The starting design was a 112-residue nanobody modelled against a largely helical patch of a DUF982 domain-containing protein from Mesorhizobium.

Target: MRSFSSPVYVRTDRLGLCYGVDHVQKAAEQLRKWSKRGPRWHKAMILCQSALEGDPIDPQIIRKAFQAAAKEADMLFPSD

Starting nanobody: EVQLVESGGGLVQAGGSLRLSCVASGIGANLKIMAWYRQPPGNERDWVATIRGRRKQYADSVKGRFTVSRDNAKNTLYLQMNSLEPEDTATYYCWDVLRDIWGQGTLVTVSS

In silico complex, binder last:
Amino acid sequence: MRSFSSPVYVRTDRLGLCYGVDHVQKAAEQLRKWSKRGPRWHKAMILCQSALEGDPIDPQIIRKAFQAAAKEADMLFPSD
Amino acid sequence: EVQLVESGGGLVQAGGSLRLSCVASGIGANLKIMAWYRQPPGNERDWVATIRGRRKQYADSVKGRFTVSRDNAKNTLYLQMNSLEPEDTATYYCWDVLRDIWGQGTLVTVSS
């Protein structure tokens, strides 16, 4: 439904393991857990909330914003 | 290319009011998901308010005193600031969240 083109992998509480975030609801859930909330976090959260409330936002725009928020918070899992 | 221009800042006494405007121009300009931020002197930018569709959200520090609104016919975002306090002194920025575009800012100074 609101699926990303590919998952964004983020750090977990288990060292060496990652969690794949593949749709908007999972992205919003992850953002709420993070304590570092800069401009990228706010963009990602605003877009997630808007999409979940029914606004027609391209999930790939949300994926980009979420990936940037993860990088900002040092939560992006190195999978490249 | 979309541009945002804030205006309406100035010097006001505590307890007073100001209305900030943010005019969006350029091809594809719209005001669907917009935010206001402020940067107090010597500090980082702080979130103030967001308007998205019909929903409005406010930072706790401004709830009940500030109101965000927009006029789509004029491509203008507004921030009505009432009961101003010296702690509201900052440069206020509007932000197009989807395009990640910021205005230049408008300075608000609240004197005691």
């Amino acid at each position: 439904m609101r699926s990303f083109s590919s998952p964004v992998y983020v750090r977990t509480d288990r060292l060496g393991l990652c969690y794949g975030v593949d749709h908007v609801q999972k992205a919003a859930e992850q953002l709420r857990k993070w304590s570092k909330r800069g401009p990228r976090w706010h963009k990602a959260m605003i877009l997630c909330q808007s999409a979940l409330e029914g606004d027609p936002i391209d999930p790939q725009i949300i994926r980009k914003a979420f990936q940037a928020a993860a990088k900002e918070a040092d939560m992006l899992f190195p999978s490249d | 290319e979309v541009q945002l221009v804030e205006s309406g800042g100035g010097l006001v006494q505590a307890g007073g009011s100001l209305r900030l405007s943010c005019v969006a121009s350029g091809i594809g300009a719209n005001l669907k998901i917009m935010a206001w931020y402020r940067q107090p002197p010597g500090n980082e930018r702080d979130w103030v308010a967001t308007i998205r569709g019909r929903r409005k959200q406010y930072a706790d520090s401004v709830k009940g005193r500030f109101t965000v609104s927009r006029d789509n016919a004029k491509n203008t975002l507004y921030l009505q600031m009432n009961s101003l306090e010296p702690e509201d002194t900052a440069t206020y920025y509007c932000w197009d969240v989807l395009r990640d575009i910021w205005g230049q800012g408008t300075l608000v100074t609240v004197s005691s």

Numbering here is sequential along each chain and follows no antibody scheme. The nanobody's CDR2 loop set Thr50 against target Ile46, while Arg52 and Arg55 formed salt bridges with target Glu53. In CDR3, Trp95, Val97 and Leu98 covered the target's Lys43, Ile46 and Leu47, and framework Trp47 rested on target His42. All structures were computed, so every effect on binding is a prediction rather than a measurement.

Each trial changed the best design so far, called the parent sequence.

## Trial 1: Arg52 to Leu

The binder's Arg52 lay against target Ser50 and paired with Glu53. With Leu there, predicted recognition of the target deteriorated. No reliable pose emerged, but an uncharged side chain cannot keep the salt bridge, which probably mattered.

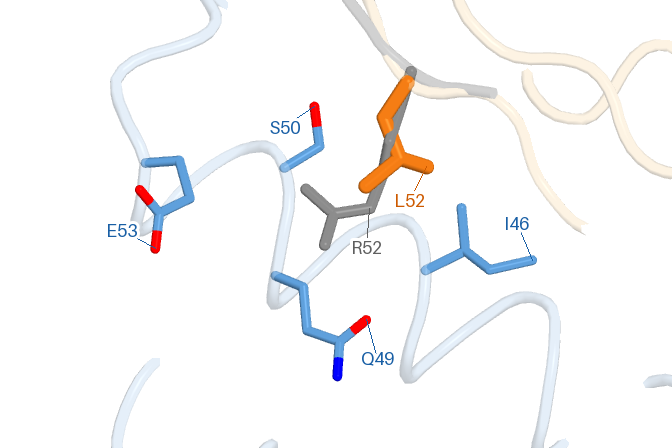
Arg52 (gray) to Leu (orange), with target Ile46, Gln49, Ser50 and Glu53 in blue. Here and below, any dashes link polar atoms that lie close in one sampled model; the text goes by what most predictions agree on, which may be fewer bonds.

## Trial 2: Arg52 to Ser

The same arginine, partner to target Glu53, became a small, polar serine. The computed effect was a decrease in binding. The binder's placement was uncertain, though a hydroxyl seems a poor substitute for arginine's reach and charge.

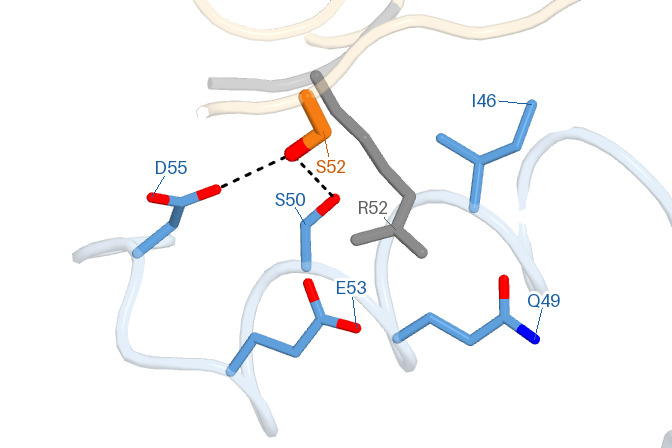
Arg52 to Ser, with target Ser50, Glu53 and Asp55.

## Trial 3: Arg52 to Tyr

Tyrosine next took Arg52's place beside target Ser50 and Glu53. Upon this change, the complex was predicted to form less readily. There was no dependable structure to inspect, but bulk apparently could not replace charge, and Arg52 stayed.

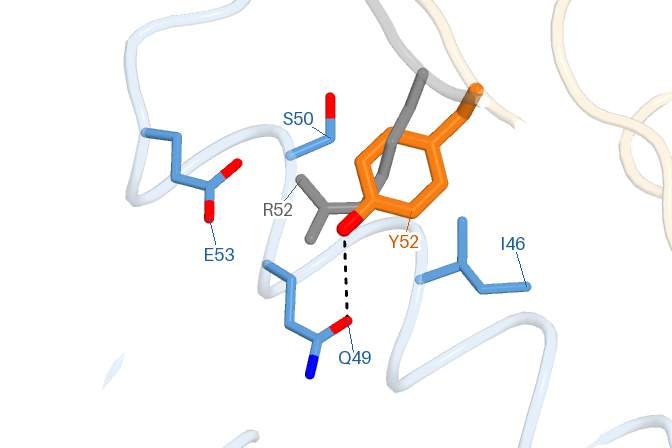
Arg52 to Tyr, with target Gln49, Ser50 and Glu53.

## Trial 4: Leu98 to Val

In CDR3, Leu98 rested on target Leu47. The binder bearing Val was predicted to engage more tightly than the parent sequence, and the change was kept.

Val98 only grazed target Pro56, Ile57 and Ile61. Elsewhere, binder Ile33 met target Asp55, Tyr37 hydrogen-bonded to the backbone of target Lys43, and Glu44 paired with target Arg40. The benefit may have come from a shift in how the whole nanobody sat.

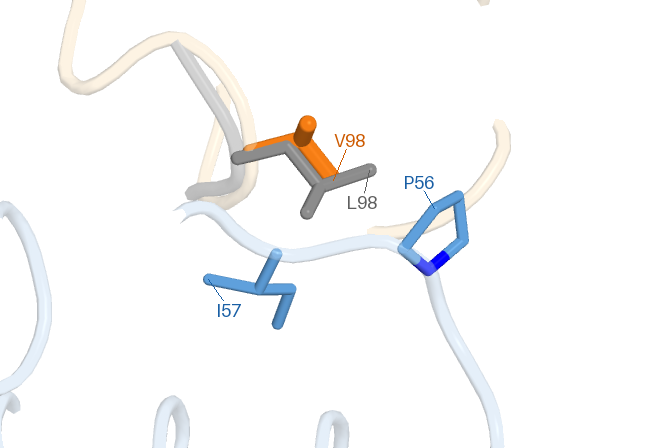
Leu98 to Val, with the old binder laid onto the new pose beside target Pro56 and Ile57.

## Trial 5: Lys32 to Tyr

Lys32, in CDR1, formed a salt bridge with Asp55 in a target loop. With Tyr substituted, modelled recognition deteriorated sharply. No convincing pose was found, and losing the positive charge beside that aspartate is a plausible cause.

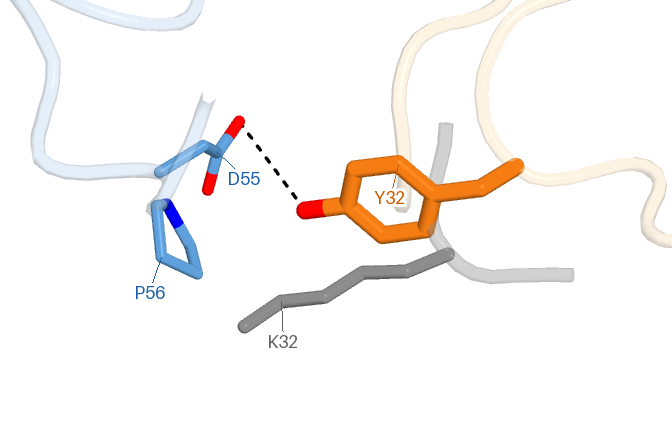
Lys32 to Tyr, with target Asp55 and Pro56.

## Trial 6: Trp95 to Phe

In the parent sequence, Trp95 of CDR3 lay across target Lys43, Ile46 and Leu47. The predicted effect of Phe was an increase in binding, so it was carried forward.

The smaller ring kept only Lys43, and the contacts recently gained by binder Ile33, Tyr37 and Glu44 disappeared. These losses do not explain the improvement.

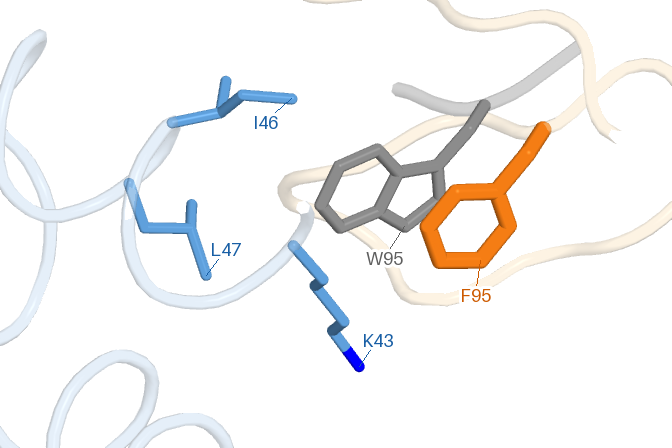
Trp95 to Phe, with target Lys43, Ile46 and Leu47.

## Trial 7: Asp100 to Pro

Asp100 of CDR3 made a salt bridge with target Lys43. Upon the change to Pro, the complex was expected to form far less readily, and its geometry was unresolved. Proline removes the charge and constrains the backbone, and either could have been responsible.

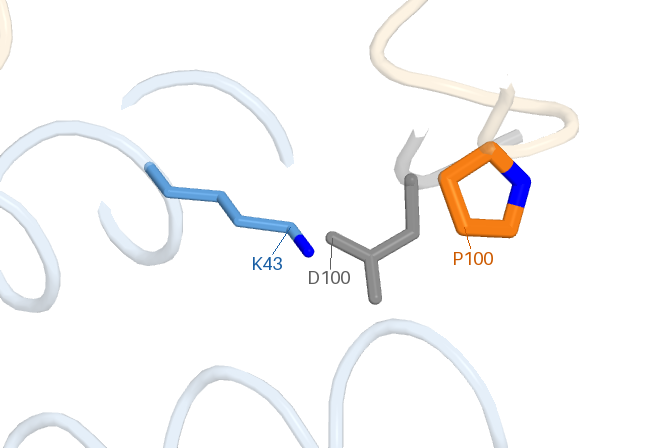
Asp100 to Pro, with target Lys43.

## Trial 8: Val98 to Leu

Binder Val98, now just brushing target Leu47 and Ile61, was changed back to Leu. This binder was predicted to engage about as tightly as the parent sequence, so Val stayed. Leu98 settled against target Ile57. Valine's earlier advantage may have depended on its surroundings, which then included Trp95.

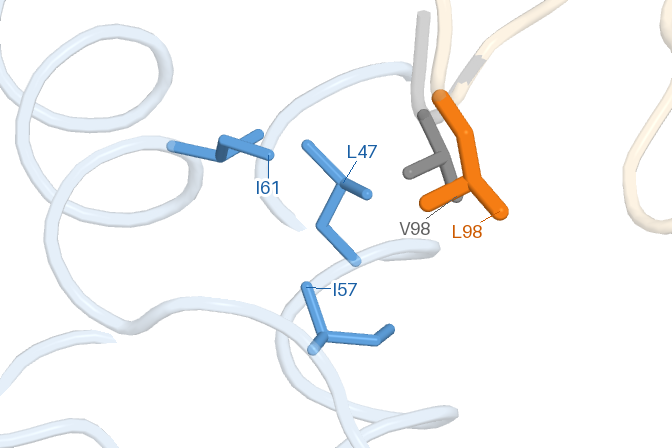
Val98 to Leu, with target Leu47, Ile57 and Ile61.

## Trial 9: Lys32 to Arg

By now, binder Lys32 made only glancing contact with target Asp55 and Pro56. With Arg there, predicted recognition improved, and the change joined the parent sequence.

Arg32 skimmed those residues and target Ile57, while binder Glu44 regained its salt bridge with target Arg40. Arginine keeps the charge and reaches farther, which may have favored a better seating.

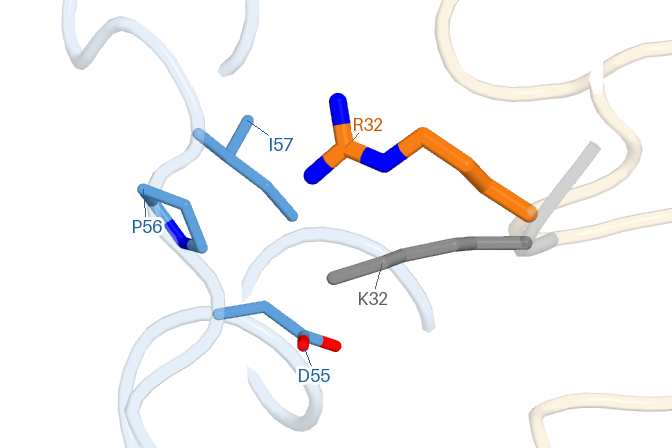
Lys32 to Arg, with target Asp55, Pro56 and Ile57.

## Trial 10: Arg52 to Met

Binder Arg52 now leaned on the target's Ile46 and Ser50, hydrogen-bonded to its Gln49 and Ser50, and paired with its Glu53. For Met, the computed result was weaker binding. Only the packing against Ser50 survived, suggesting that a long, flexible chain was not enough without the charged tip.

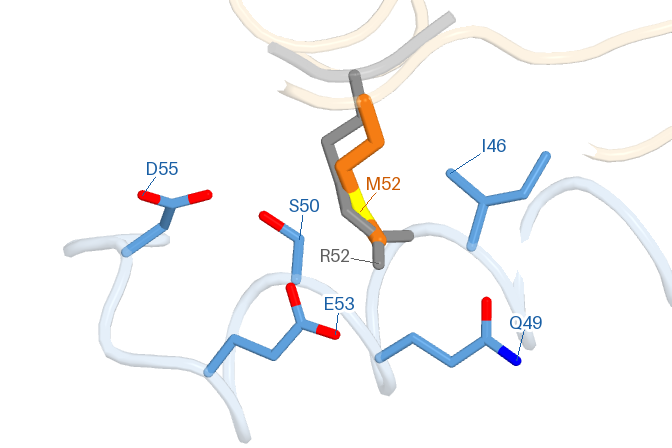
Arg52 to Met, with target Ile46, Gln49, Ser50 and Glu53.

## Trial 11: Arg52 to Lys

Lysine was then tried in place of Arg52, within the same network around target Ser50 and Glu53. The complex was predicted to form about as readily, and Arg was retained.

Lys52 kept the packing and hydrogen bond with target Ser50 and made salt bridges to target Glu53 and Asp55. As the only replacement here to hold its ground, it pointed to positive charge as the key property.

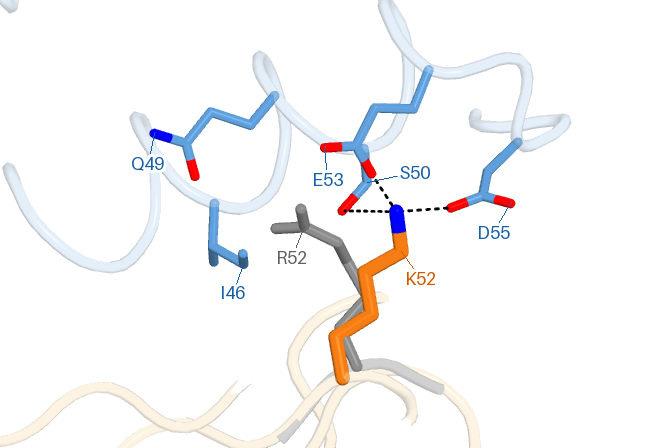
Arg52 to Lys, with target Ser50, Glu53 and Asp55.

## Trial 12: Val97 to Asp

Val97 of CDR3 sat against target Leu47. The binder bearing Asp was expected to engage far less tightly than the parent sequence. It could not be placed reliably, perhaps because burying a carboxylate against a hydrophobic surface is costly.

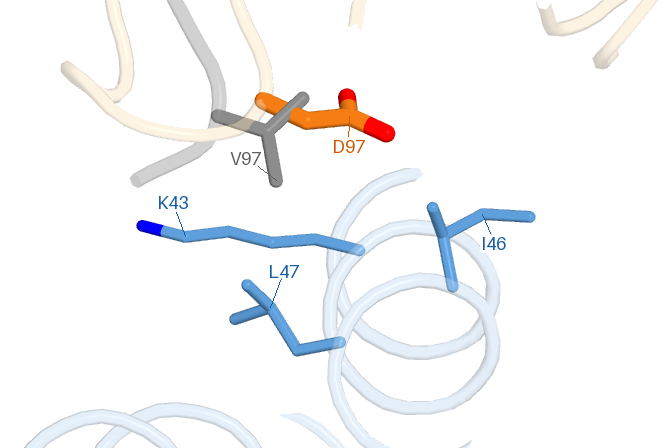
Val97 to Asp, with target Lys43, Ile46 and Leu47.

## Trial 13: Phe95 to Arg

The binder's Phe95 rested against target Lys43. With Arg in its place, predicted recognition deteriorated greatly, leaving no trustworthy pose. An aromatic ring can lie comfortably along a lysine, whereas another positive charge would probably repel it.

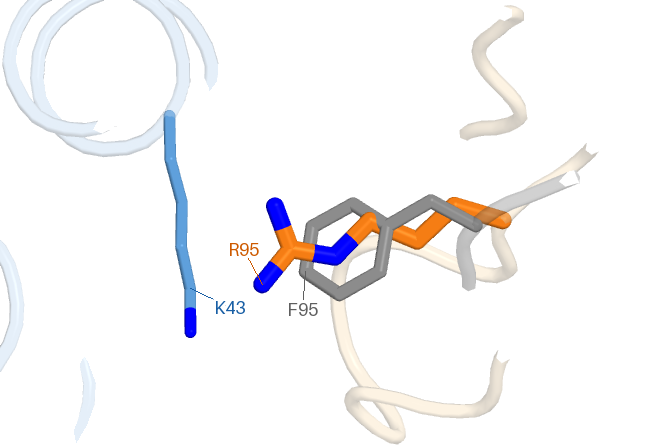
Phe95 to Arg, with target Lys43.

## Trial 14: Gln57 to Leu

Gln57 of CDR2 lightly touched target Ile46 and Gln49. Computed binding was essentially unchanged with Leu, and Gln stayed. Leu57 made only faint contact with Ile46, suggesting a position at the fringe of the interface.

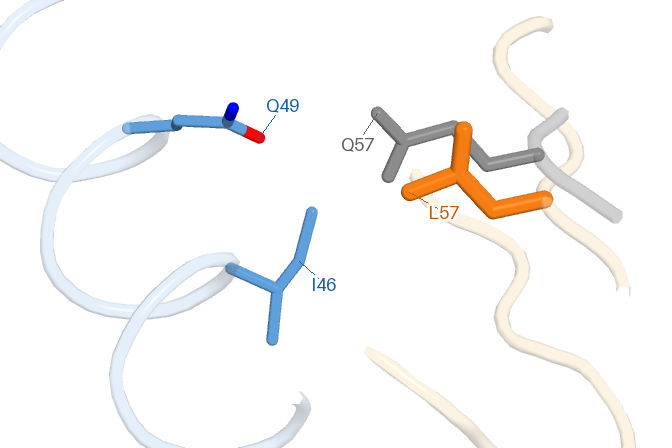
Gln57 to Leu, with target Ile46 and Gln49.

## Trial 15: Thr50 to Ser

Thr50 of CDR2 pressed against target Ile46. Upon the change to Ser, the complex was predicted to form far more readily, and this became the parent sequence.

The serine still met Ile46. In CDR1, Arg32 and Ile33 now closed onto target Asp55, and Ile33 also reached the target's own Ser50. Removing a methyl group may have let the surfaces fit more closely.

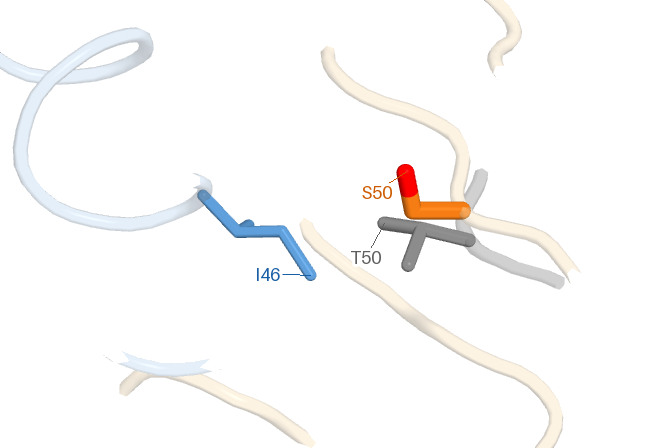
Thr50 to Ser, with target Ile46.

## Trial 16: Val98 to Met

Binder Val98 now nestled against target Ile57. The binder bearing Met was predicted to hold far less tightly than the parent sequence, so Val remained.

Met98 still contacted Ile57, but binder Tyr37 lost its hydrogen bond to the backbone of target Lys43. The longer, unbranched chain may have nudged the binder aside, though that lost bond hardly explains so large a drop.

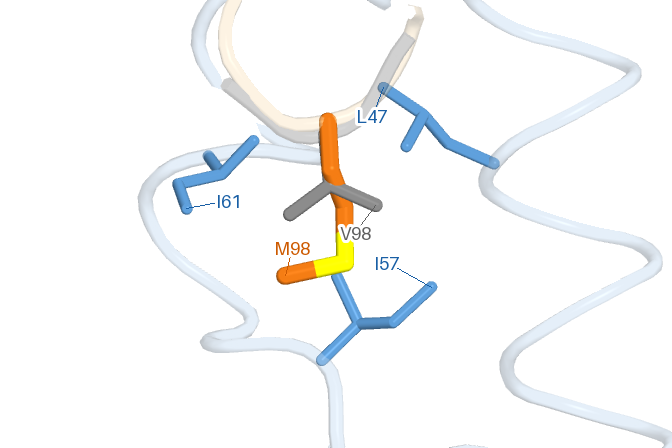
Val98 to Met, with target Leu47, Ile57 and Ile61.

## What the predictions favored

The best design came from trial 15. It carried Lys32 to Arg, Thr50 to Ser, Trp95 to Phe and Leu98 to Val, and was predicted to bind far better than the starting design, with a confidently modelled interface.

Final nanobody: EVQLVESGGGLVQAGGSLRLSCVASGIGANLRIMAWYRQPPGNERDWVASIRGRRKQYADSVKGRFTVSRDNAKNTLYLQMNSLEPEDTATYYCFDVVRDIWGQGTLVTVSS

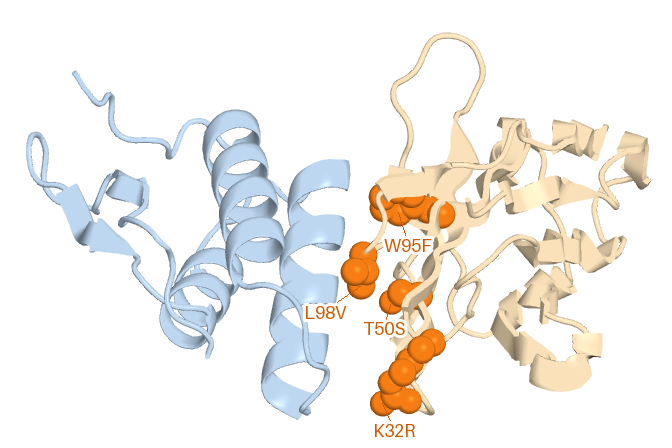
The final complex, with the target pale blue, the binder pale orange and the changed side chains as orange spheres.

The predictions favored an uncharged center on the binder: a small Ser50 against target Ile46, a hydrophobic Val97 over target Ile46 and Leu47, and an aromatic Phe95 along target Lys43. Near target Ile57, position 98 suited a branched hydrophobic residue, with Val matching or beating Leu.

Around that center, they favored complementary charges. Binder position 52 called for Arg or Lys facing target Glu53, position 32 did best with Arg beside target Asp55, and Asp100 paired with target Lys43. The binder's Tyr37, Glu44, Trp47 and Arg55 also made contacts but were never varied, and Glu44 sat close to the like charge of target Glu72.

By these predictions, the things to avoid were a neutral residue at 52, Tyr at 32, Pro at 100, Met at 98, and charges in the center such as Arg at 95 or Asp at 97.